The site examined here, on a bacterial winged helix-turn-helix domain, posed a problem of mixed chemistry. Arginines and acidic residues lay close to small nonpolar patches and exposed aromatic rings, so a binder had to cover hydrophobic surface without stranding the charges beside it. The structures described below were modelled, and every effect on binding is a prediction drawn from them rather than a measurement.

Target sequence: PRPSEDEKEIIRIGQLEVNQLEHKVSVGGSEVVLTLKEYELLRKFLQHPGIVFSRDKLLNDIWGYEFSGETRTVDVHIRTLRQKLGEAGELIETIRGVGYRMAAVK

Starting sequence of the 74-residue minibinder: QSEEEIFEIFKFVVEQAKYYLSSDEDLSDNEEFQNVAVKLADLAQRYKNSEKFIDYLKKNLNERQLRFVKALAQ

This is the structural model for those sequences.
Amino acid sequence: PRPSEDEKEIIRIGQLEVNQLEHKVSVGGSEVVLTLKEYELLRKFLQHPGIVFSRDKLLNDIWGYEFSGETRTVDVHIRTLRQKLGEAGELIETIRGVGYRMAAVK
Amino acid sequence: QSEEEIFEIFKFVVEQAKYYLSSDEDLSDNEEFQNVAVKLADLAQRYKNSEKFIDYLKKNLNERQLRFVKALAQ
Repeated sequence: PRPSEDEKEIIRIGQLEVNQLEHKVSVGGSEVVLTLKEYELLRKFLQHPGIVFSRDKLLNDIWGYEFSGETRTVDVHIRTLRQKLGEAGELIETIRGVGYRMAAVK
Repeated sequence: QSEEEIFEIFKFVVEQAKYYLSSDEDLSDNEEFQNVAVKLADLAQRYKNSEKFIDYLKKNLNERQLRFVKALAQ
């Protein structure tokens, strides 16, 4: 497959579905409205299943260096993202003392 | 539901968050802080363009706390 086909328009993991062109997220067929930062977090996780990202890494990659030192906002966004994803939120795993990751699926 | 009532709730939530934000400790497992922070995020996002809400934050939070709330509003 070509790189464009590897950049899938729609990513599915369990009941979670993300349409990257439309910036639409759904769980079990029902649309979930995310803020821009919640969406960017989710997309970063989906692009790197199984990879643990530190809070500093997530803050810098998603919010930018101007927010350095305020990593606790990452924790809050993970919580709101998990809440909005419902049962699919369990796919986002907390690795205590290290950061967060999307569970790898087979 | 009036903006005045919401503003009083906002001020209360900000003061609760300030209590926790006075230190650098890891609060990811602190359920009380997380619940307060989720409420703050909702209000900050809805009122991010309100001069009244912004002015309160600027007068009552230090620079680091302001960065925290600003990041929550995004």

The starting design faced the target with its second and fourth helices and the loop preceding the second. Each mutant was made from, and compared with, the best design up to that point, termed the current lead.

By the model's reckoning, the L27W/F68A mutant was a far weaker binder than the starting design. The binder's loop residue Leu27 had only grazed the target's Arg72, whereas Phe68, in the fourth helix, had lain against the target's Glu70, Arg72 and Thr73. Removing that ring could have left a hollow, and tryptophan could have crowded the loop, but the mutant could not be placed reliably on the target.

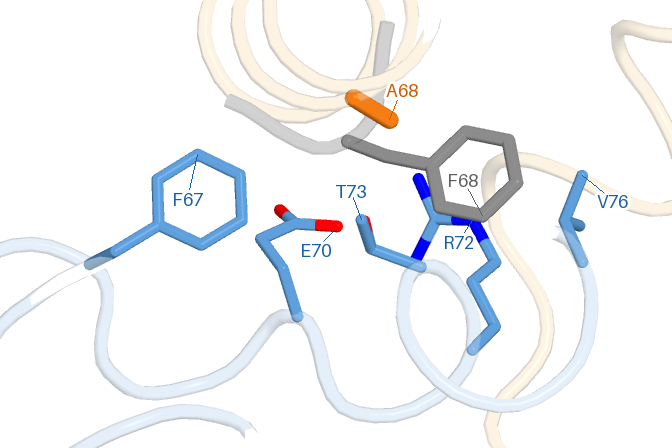
F68A near the target's Glu70, Arg72 and Thr73, with the old side chain in gray, the new one in orange and target residues in blue. Only one of the repeated predictions is pictured each time, with dashes for its possible hydrogen bonds; only those that persist from model to model count as bonds in the text.

With D26F and S28T present, the binder's hold was predicted to loosen. In the binder's loop, Asp26 had sat near the like-charged Asp75 of the target, and Ser28 had rested against that same residue. Any relief of repulsion was apparently outweighed, though the lack of a dependable pose left the cause open.

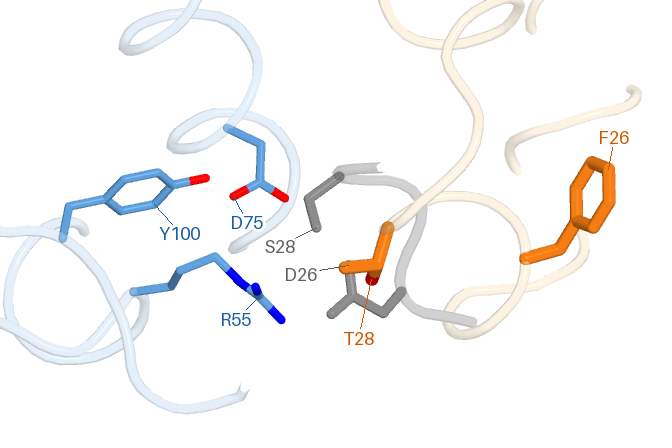
S28T and D26F laid onto the earlier design's pose, near the target's Arg55, Asp75 and Tyr100.

The Q34L mutant was predicted to bind better. Gln34, in the binder's second helix, had packed against the target's Arg79, and leucine extended that contact to Asp75 and Val76. A nonpolar side chain probably suited the valine and the hydrocarbon portions of its charged neighbors. Elsewhere, the binder's Arg67 gained contacts with the target's Ser68 backbone and Glu70, while the binder's Arg64 lost its salt bridge to Glu70. This mutant became the current lead.

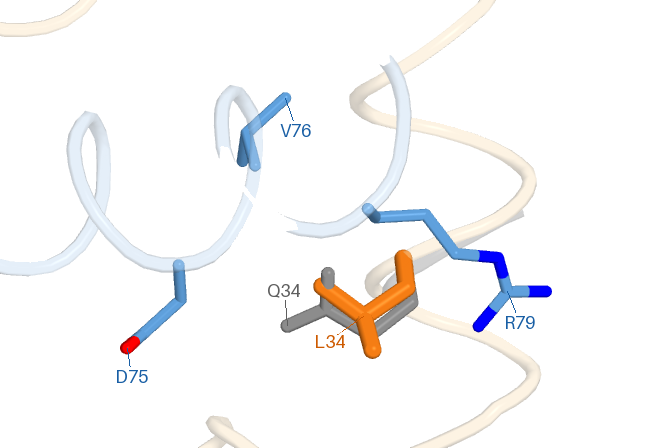
Q34L beside the target's Asp75, Val76 and Arg79.

Upon the swaps L21A and V38A, the modelled complex became much less favorable. Leu21, in the binder's first helix, had brushed the target's Arg72, and Ala21 made a backbone hydrogen bond to it. In the second helix, however, Ala38 scarcely reached the target's Arg79 and Thr80, which Val38 had covered, and the binder's Leu34 lost contact with the target's Val76. Thinner packing was a plausible cause, although neither swap was tested alone.

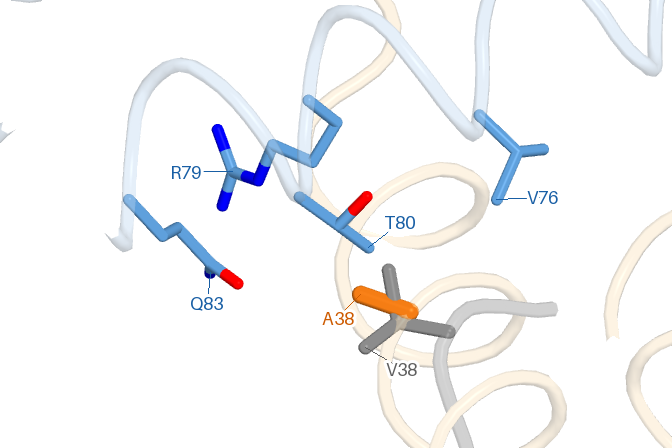
V38A opposite the target's Val76, Arg79, Thr80 and Gln83.

The N35Y/F68L mutant showed sharply reduced binding in the prediction. Asn35, in the binder's second helix, had hydrogen-bonded to the target's Arg79, whereas tyrosine found no lasting partner. Leu68 kept the phenylalanine's contact with the target's Arg72 but not with Thr73. Either loss could have contributed.

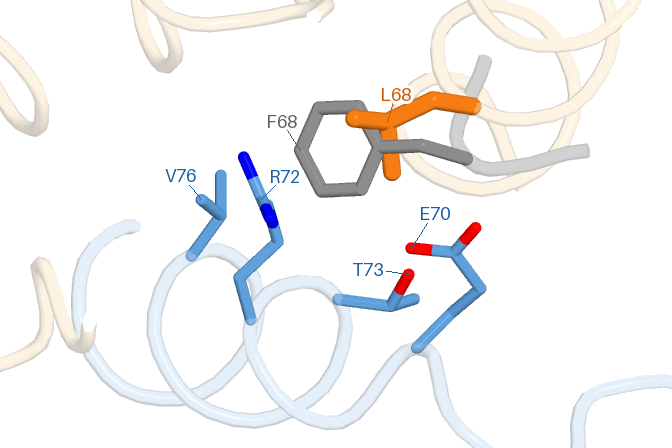
F68L near the target's Glu70, Arg72, Thr73 and Val76.

Together, F33Y and Q74L lowered predicted binding greatly. The binder's Phe33, in the second helix, had packed on the target's Arg72, and its terminal Gln74 had lain against the target's Lys37, Trp63 and Phe67. The swaps added a hydroxyl at one site and removed an amide at the other, but no trustworthy pose emerged to show which mattered.

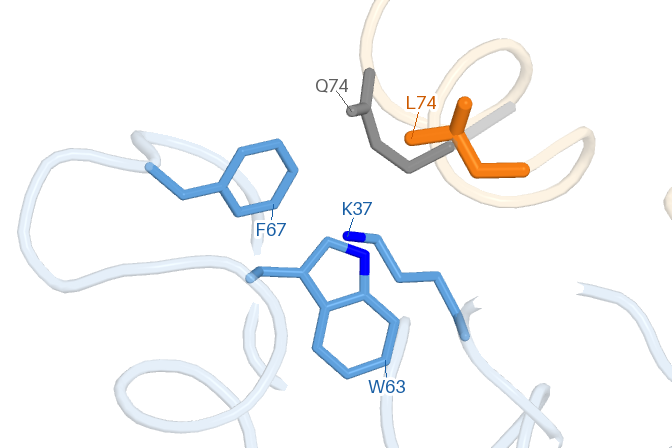
Q74L beside the target's Lys37, Trp63 and Phe67.

According to the model, the S28E mutant was a weaker binder than the current lead. Ser28 had lightly touched the target's Asp75, and the longer glutamate grazed the target's Arg55 and Arg96 without forming a salt bridge. The binder's Arg67 also lost its hold on the target's Ser68 and Glu70. An added charge with no firm partner seemed a poor fit so near an aspartate.

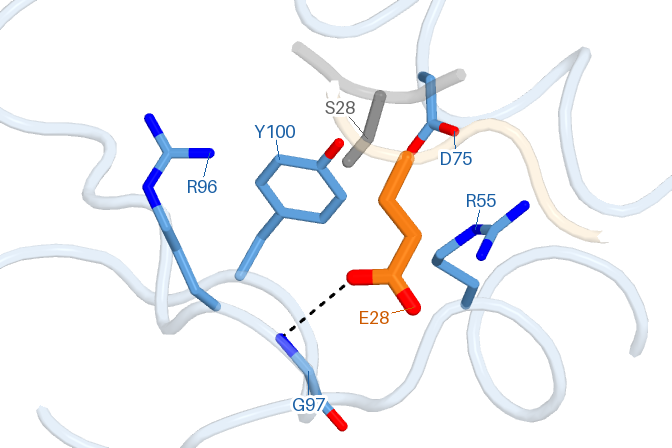
S28E among the target's Arg55, Asp75 and Arg96.

With D26L in place, the binder's grip was expected to slacken. In the current lead, Asp26 had formed a salt bridge with the target's Arg55, and leucine made no steady contact in its stead. The binder's Arg67 again left the target's Glu70, although Arg64 paired with it. The loss of the bridge to Arg55 may also have contributed to the earlier result with Phe26, though that bridge had not appeared in the starting model.

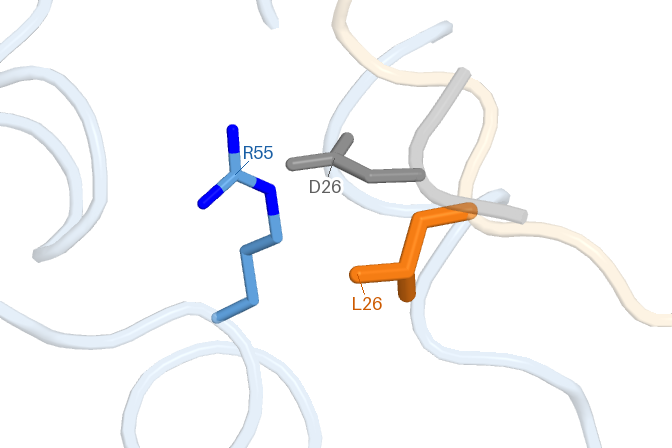
D26L near the target's Arg55.

The L34Y/A71Q mutant was computed to bind far worse. Tyr34 contacted the same target residues as leucine, but the binder's adjacent Asn35 lost its hydrogen bond to the target's Arg79. In the fourth helix, Ala71 had packed on the target's Phe67 and Thr73 and made a backbone hydrogen bond to Trp63. Glutamine gave up Trp63 and Phe67 for Gly69 and the Glu70 backbone. Added bulk at either position may have disturbed a close fit.

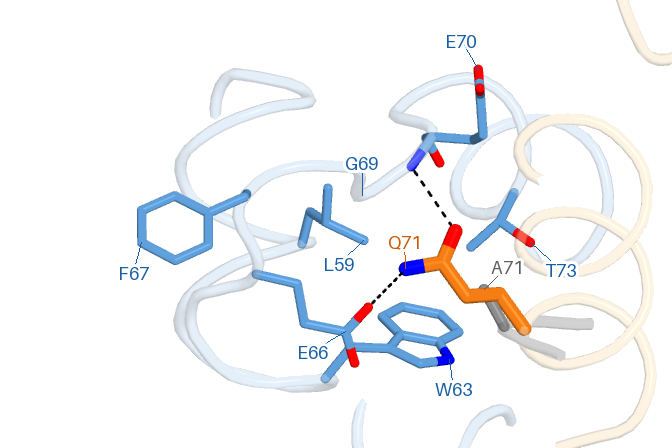
A71Q among the target's Trp63, Phe67, Gly69, Glu70 and Thr73.

Upon Y20H and L21E, the predicted association became much poorer. Both original residues, in the binder's first helix, had made only glancing contact with the target's Arg72. Glutamate might have paired with that arginine, but the model found no reliable arrangement. Such slight contacts did not explain the loss, and the swaps may instead have weakened the binder's own packing.

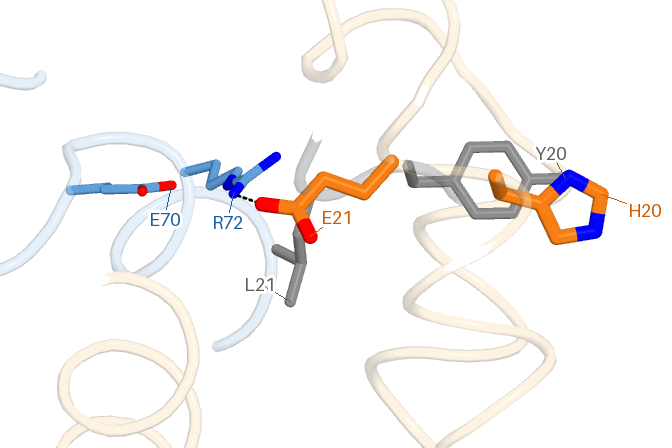
L21E and Y20H near the target's Glu70 and Arg72.

The F33D/R67I mutant showed greatly diminished binding in the model. Asp33 failed to replace the phenylalanine's contact with the target's Arg72, despite its complementary charge. In the fourth helix, Arg67 had bonded to the target's Ser68 backbone and formed a salt bridge with Glu70, whereas isoleucine merely skimmed Ser68 and Gly69. Contacts with the target's Val76 and Trp63 also shifted or lapsed, suggesting a wider disturbance.

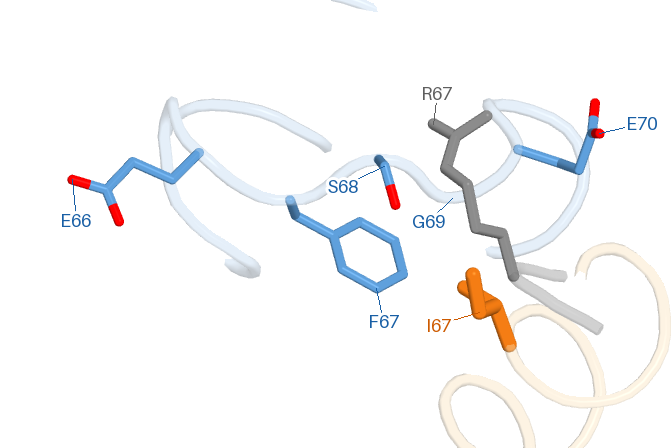
R67I beside the target's Ser68, Gly69 and Glu70.

On its own, E31R lowered predicted binding steeply. Glu31, in the binder's second helix, had formed a salt bridge with the target's Arg79, which the new arginine hardly touched. Since no other contact changed, the likeliest explanation was that an attractive pair had been replaced by two positive charges.

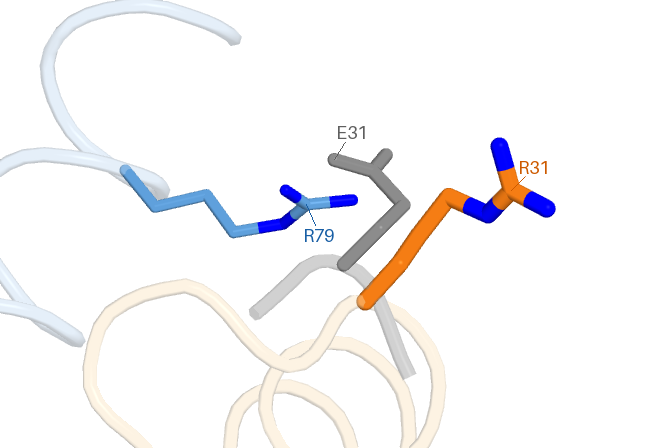
E31R opposite the target's Arg79.

The model judged the L27W/L34I mutant a much weaker binder than the current lead, and could not position it with confidence. Isoleucine, branched close to the backbone, might not have reproduced leucine's fit on the target's Asp75, Val76 and Arg79. Tryptophan, replacing a leucine at the edge of the target's Arg72, had now accompanied two large losses, but never in isolation.

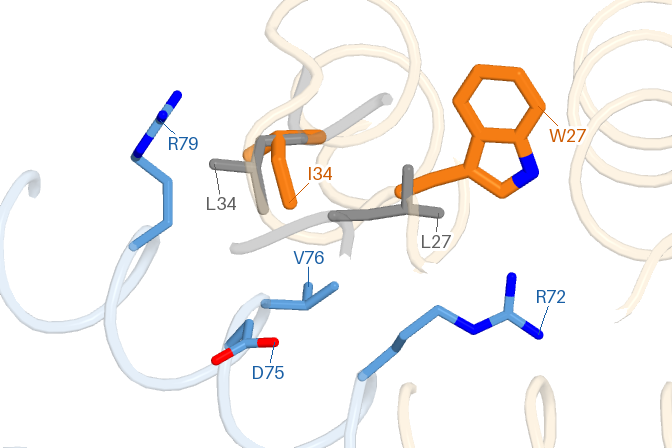
L34I and L27W near the target's Arg72, Asp75, Val76 and Arg79.

With D29E and A71G present, the binder's hold was predicted to tighten. Asp29, in the binder's loop, had lacked a steady partner, whereas glutamate, longer by one methylene, packed on the target's Arg96 and formed a salt bridge with it. Gly71 surrendered alanine's packing but kept the backbone hydrogen bond to the target's Trp63. The binder's Arg64 took over from Arg67 in the salt bridge to the target's Glu70. The new ion pair with Arg96 offered an attractive explanation, though the swaps were not separated. Both entered the current lead.

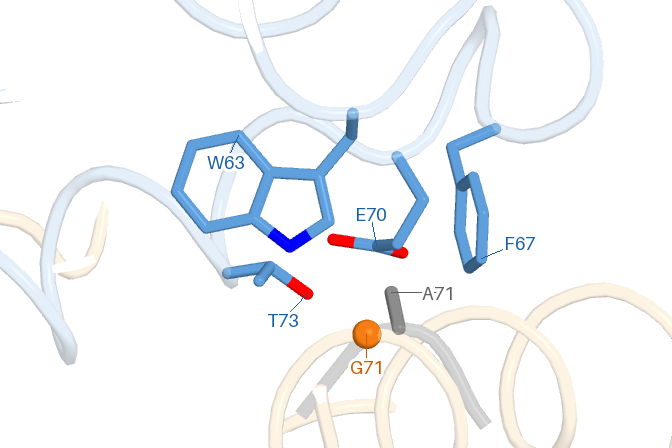
A71G near the target's Trp63, Phe67, Glu70 and Thr73.

The Y19I/L34M mutant was expected to bind better still. Position 19, in the binder's first helix, made no steady target contact before or after. Met34 kept leucine's packing on the target's Val76 and Arg79 but not on Asp75. The binder's Gln74 gained a backbone hydrogen bond to the target's Thr35, while several other contacts, including the Asn35 hydrogen bond, disappeared. These changes did not account for the gain, and both swaps were carried forward.

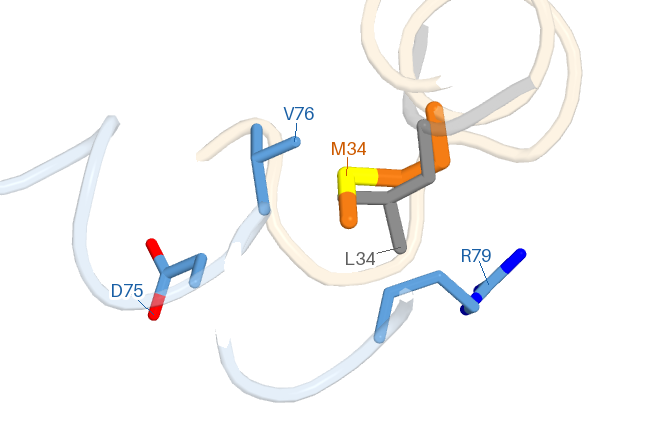
L34M beside the target's Asp75, Val76 and Arg79.

Upon A37G and A41L, the modelled complex became more favorable. Both positions lay in the binder's second helix, facing the target's Val76. Gly37 loosened alanine's contact with that valine, but Leu41 packed on Val76, His77 and Thr80, where alanine had barely reached. The binder's Phe33 and Met34 also regained contact with the target's Val76 and Asp75, respectively. Leucine probably filled vacant space, perhaps helped by the room glycine left one turn away. The pair joined the current lead.

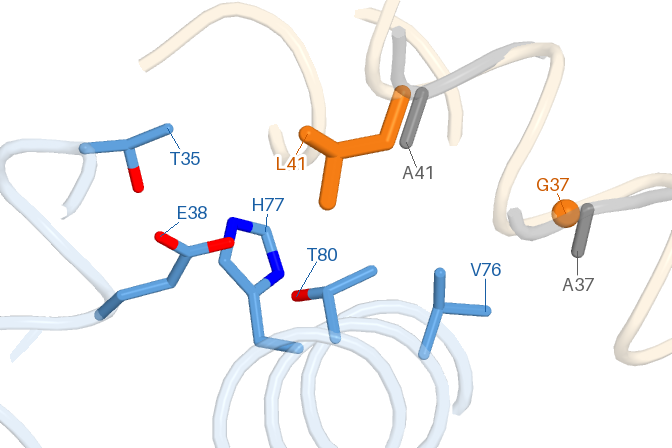
A41L and A37G opposite the target's Val76, His77 and Thr80.

The K70A mutant showed essentially unchanged predicted binding. Lys70, in the binder's fourth helix, had packed against the target's Phe67, and alanine did the same. The lysine's long chain and charge thus appeared dispensable, but the swap offered no advantage and was not retained.

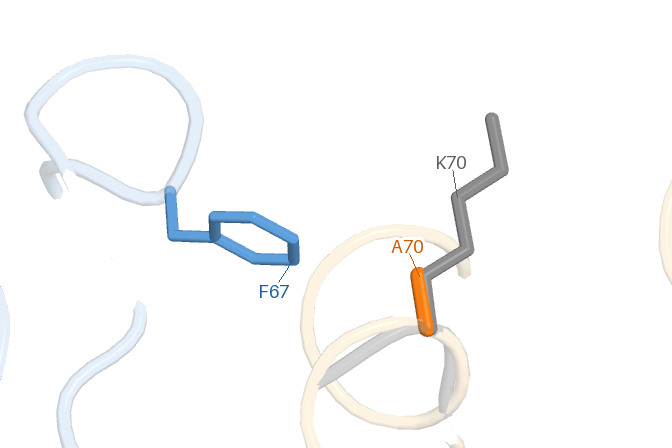
K70A beside the target's Phe67.

In combination, L21Y and E31M lowered computed binding markedly. Tyr21 extended leucine's packing on the target's Arg72 to Glu70, but Met31 lost the salt bridge to the target's Arg79 and made no lasting contact. The result agreed with E31R in suggesting a need for an acid at position 31, although tyrosine could have shared the responsibility.

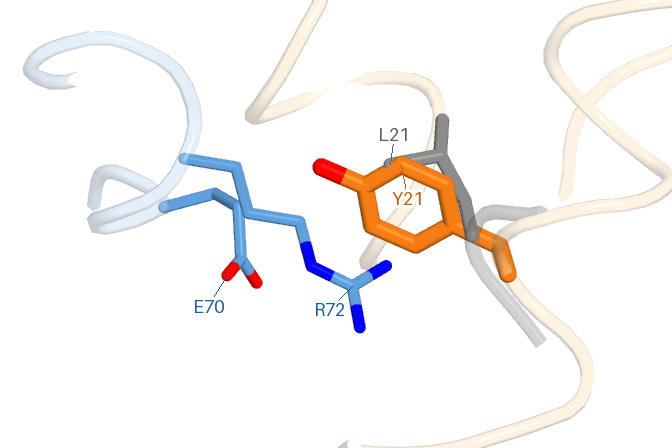
L21Y near the target's Glu70 and Arg72.

The best design overall carried Y19I, D29E, Q34M (by way of leucine), A37G, A41L and A71G. It was predicted to bind far better than the starting design, and its interface was modelled with confidence.

Final sequence: QSEEEIFEIFKFVVEQAKIYLSSDEDLSENEEFMNVGVKLLDLAQRYKNSEKFIDYLKKNLNERQLRFVKGLAQ

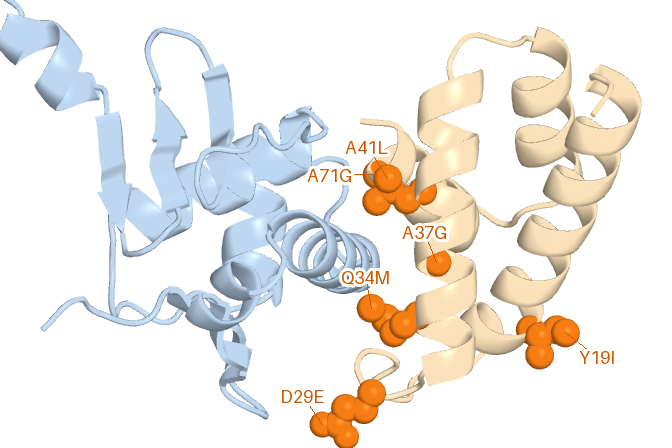
The whole final complex, with the target in pale blue, the binder in pale orange and side chains that differ from the start as orange spheres.

The predictions favored a binder that covered the target's Val76 and its neighbors with nonpolar side chains: methionine or leucine at position 34, valine at 38 and leucine at 41, with Phe33, Phe68 and Leu72 completing the patch. Around it, they favored acids able to reach the target's arginines, most clearly Glu31 for Arg79, and also Glu29 for Arg96. Aspartate was preferred at 26, although its pairing with the target's Arg55 varied between models. At the other edge, the binder's Arg64 and Arg67 met the target's Glu70, while a small residue at 71 and glutamine at 74 lay against the target's Trp63.

Single swaps argued against a positive charge at binder position 31, leucine at 26 and glutamate at 28. With less certainty, because the evidence came from paired swaps, the predictions also disfavored smaller side chains at 38 and 68, loss of the ring at 33, and added bulk at 27 and 71.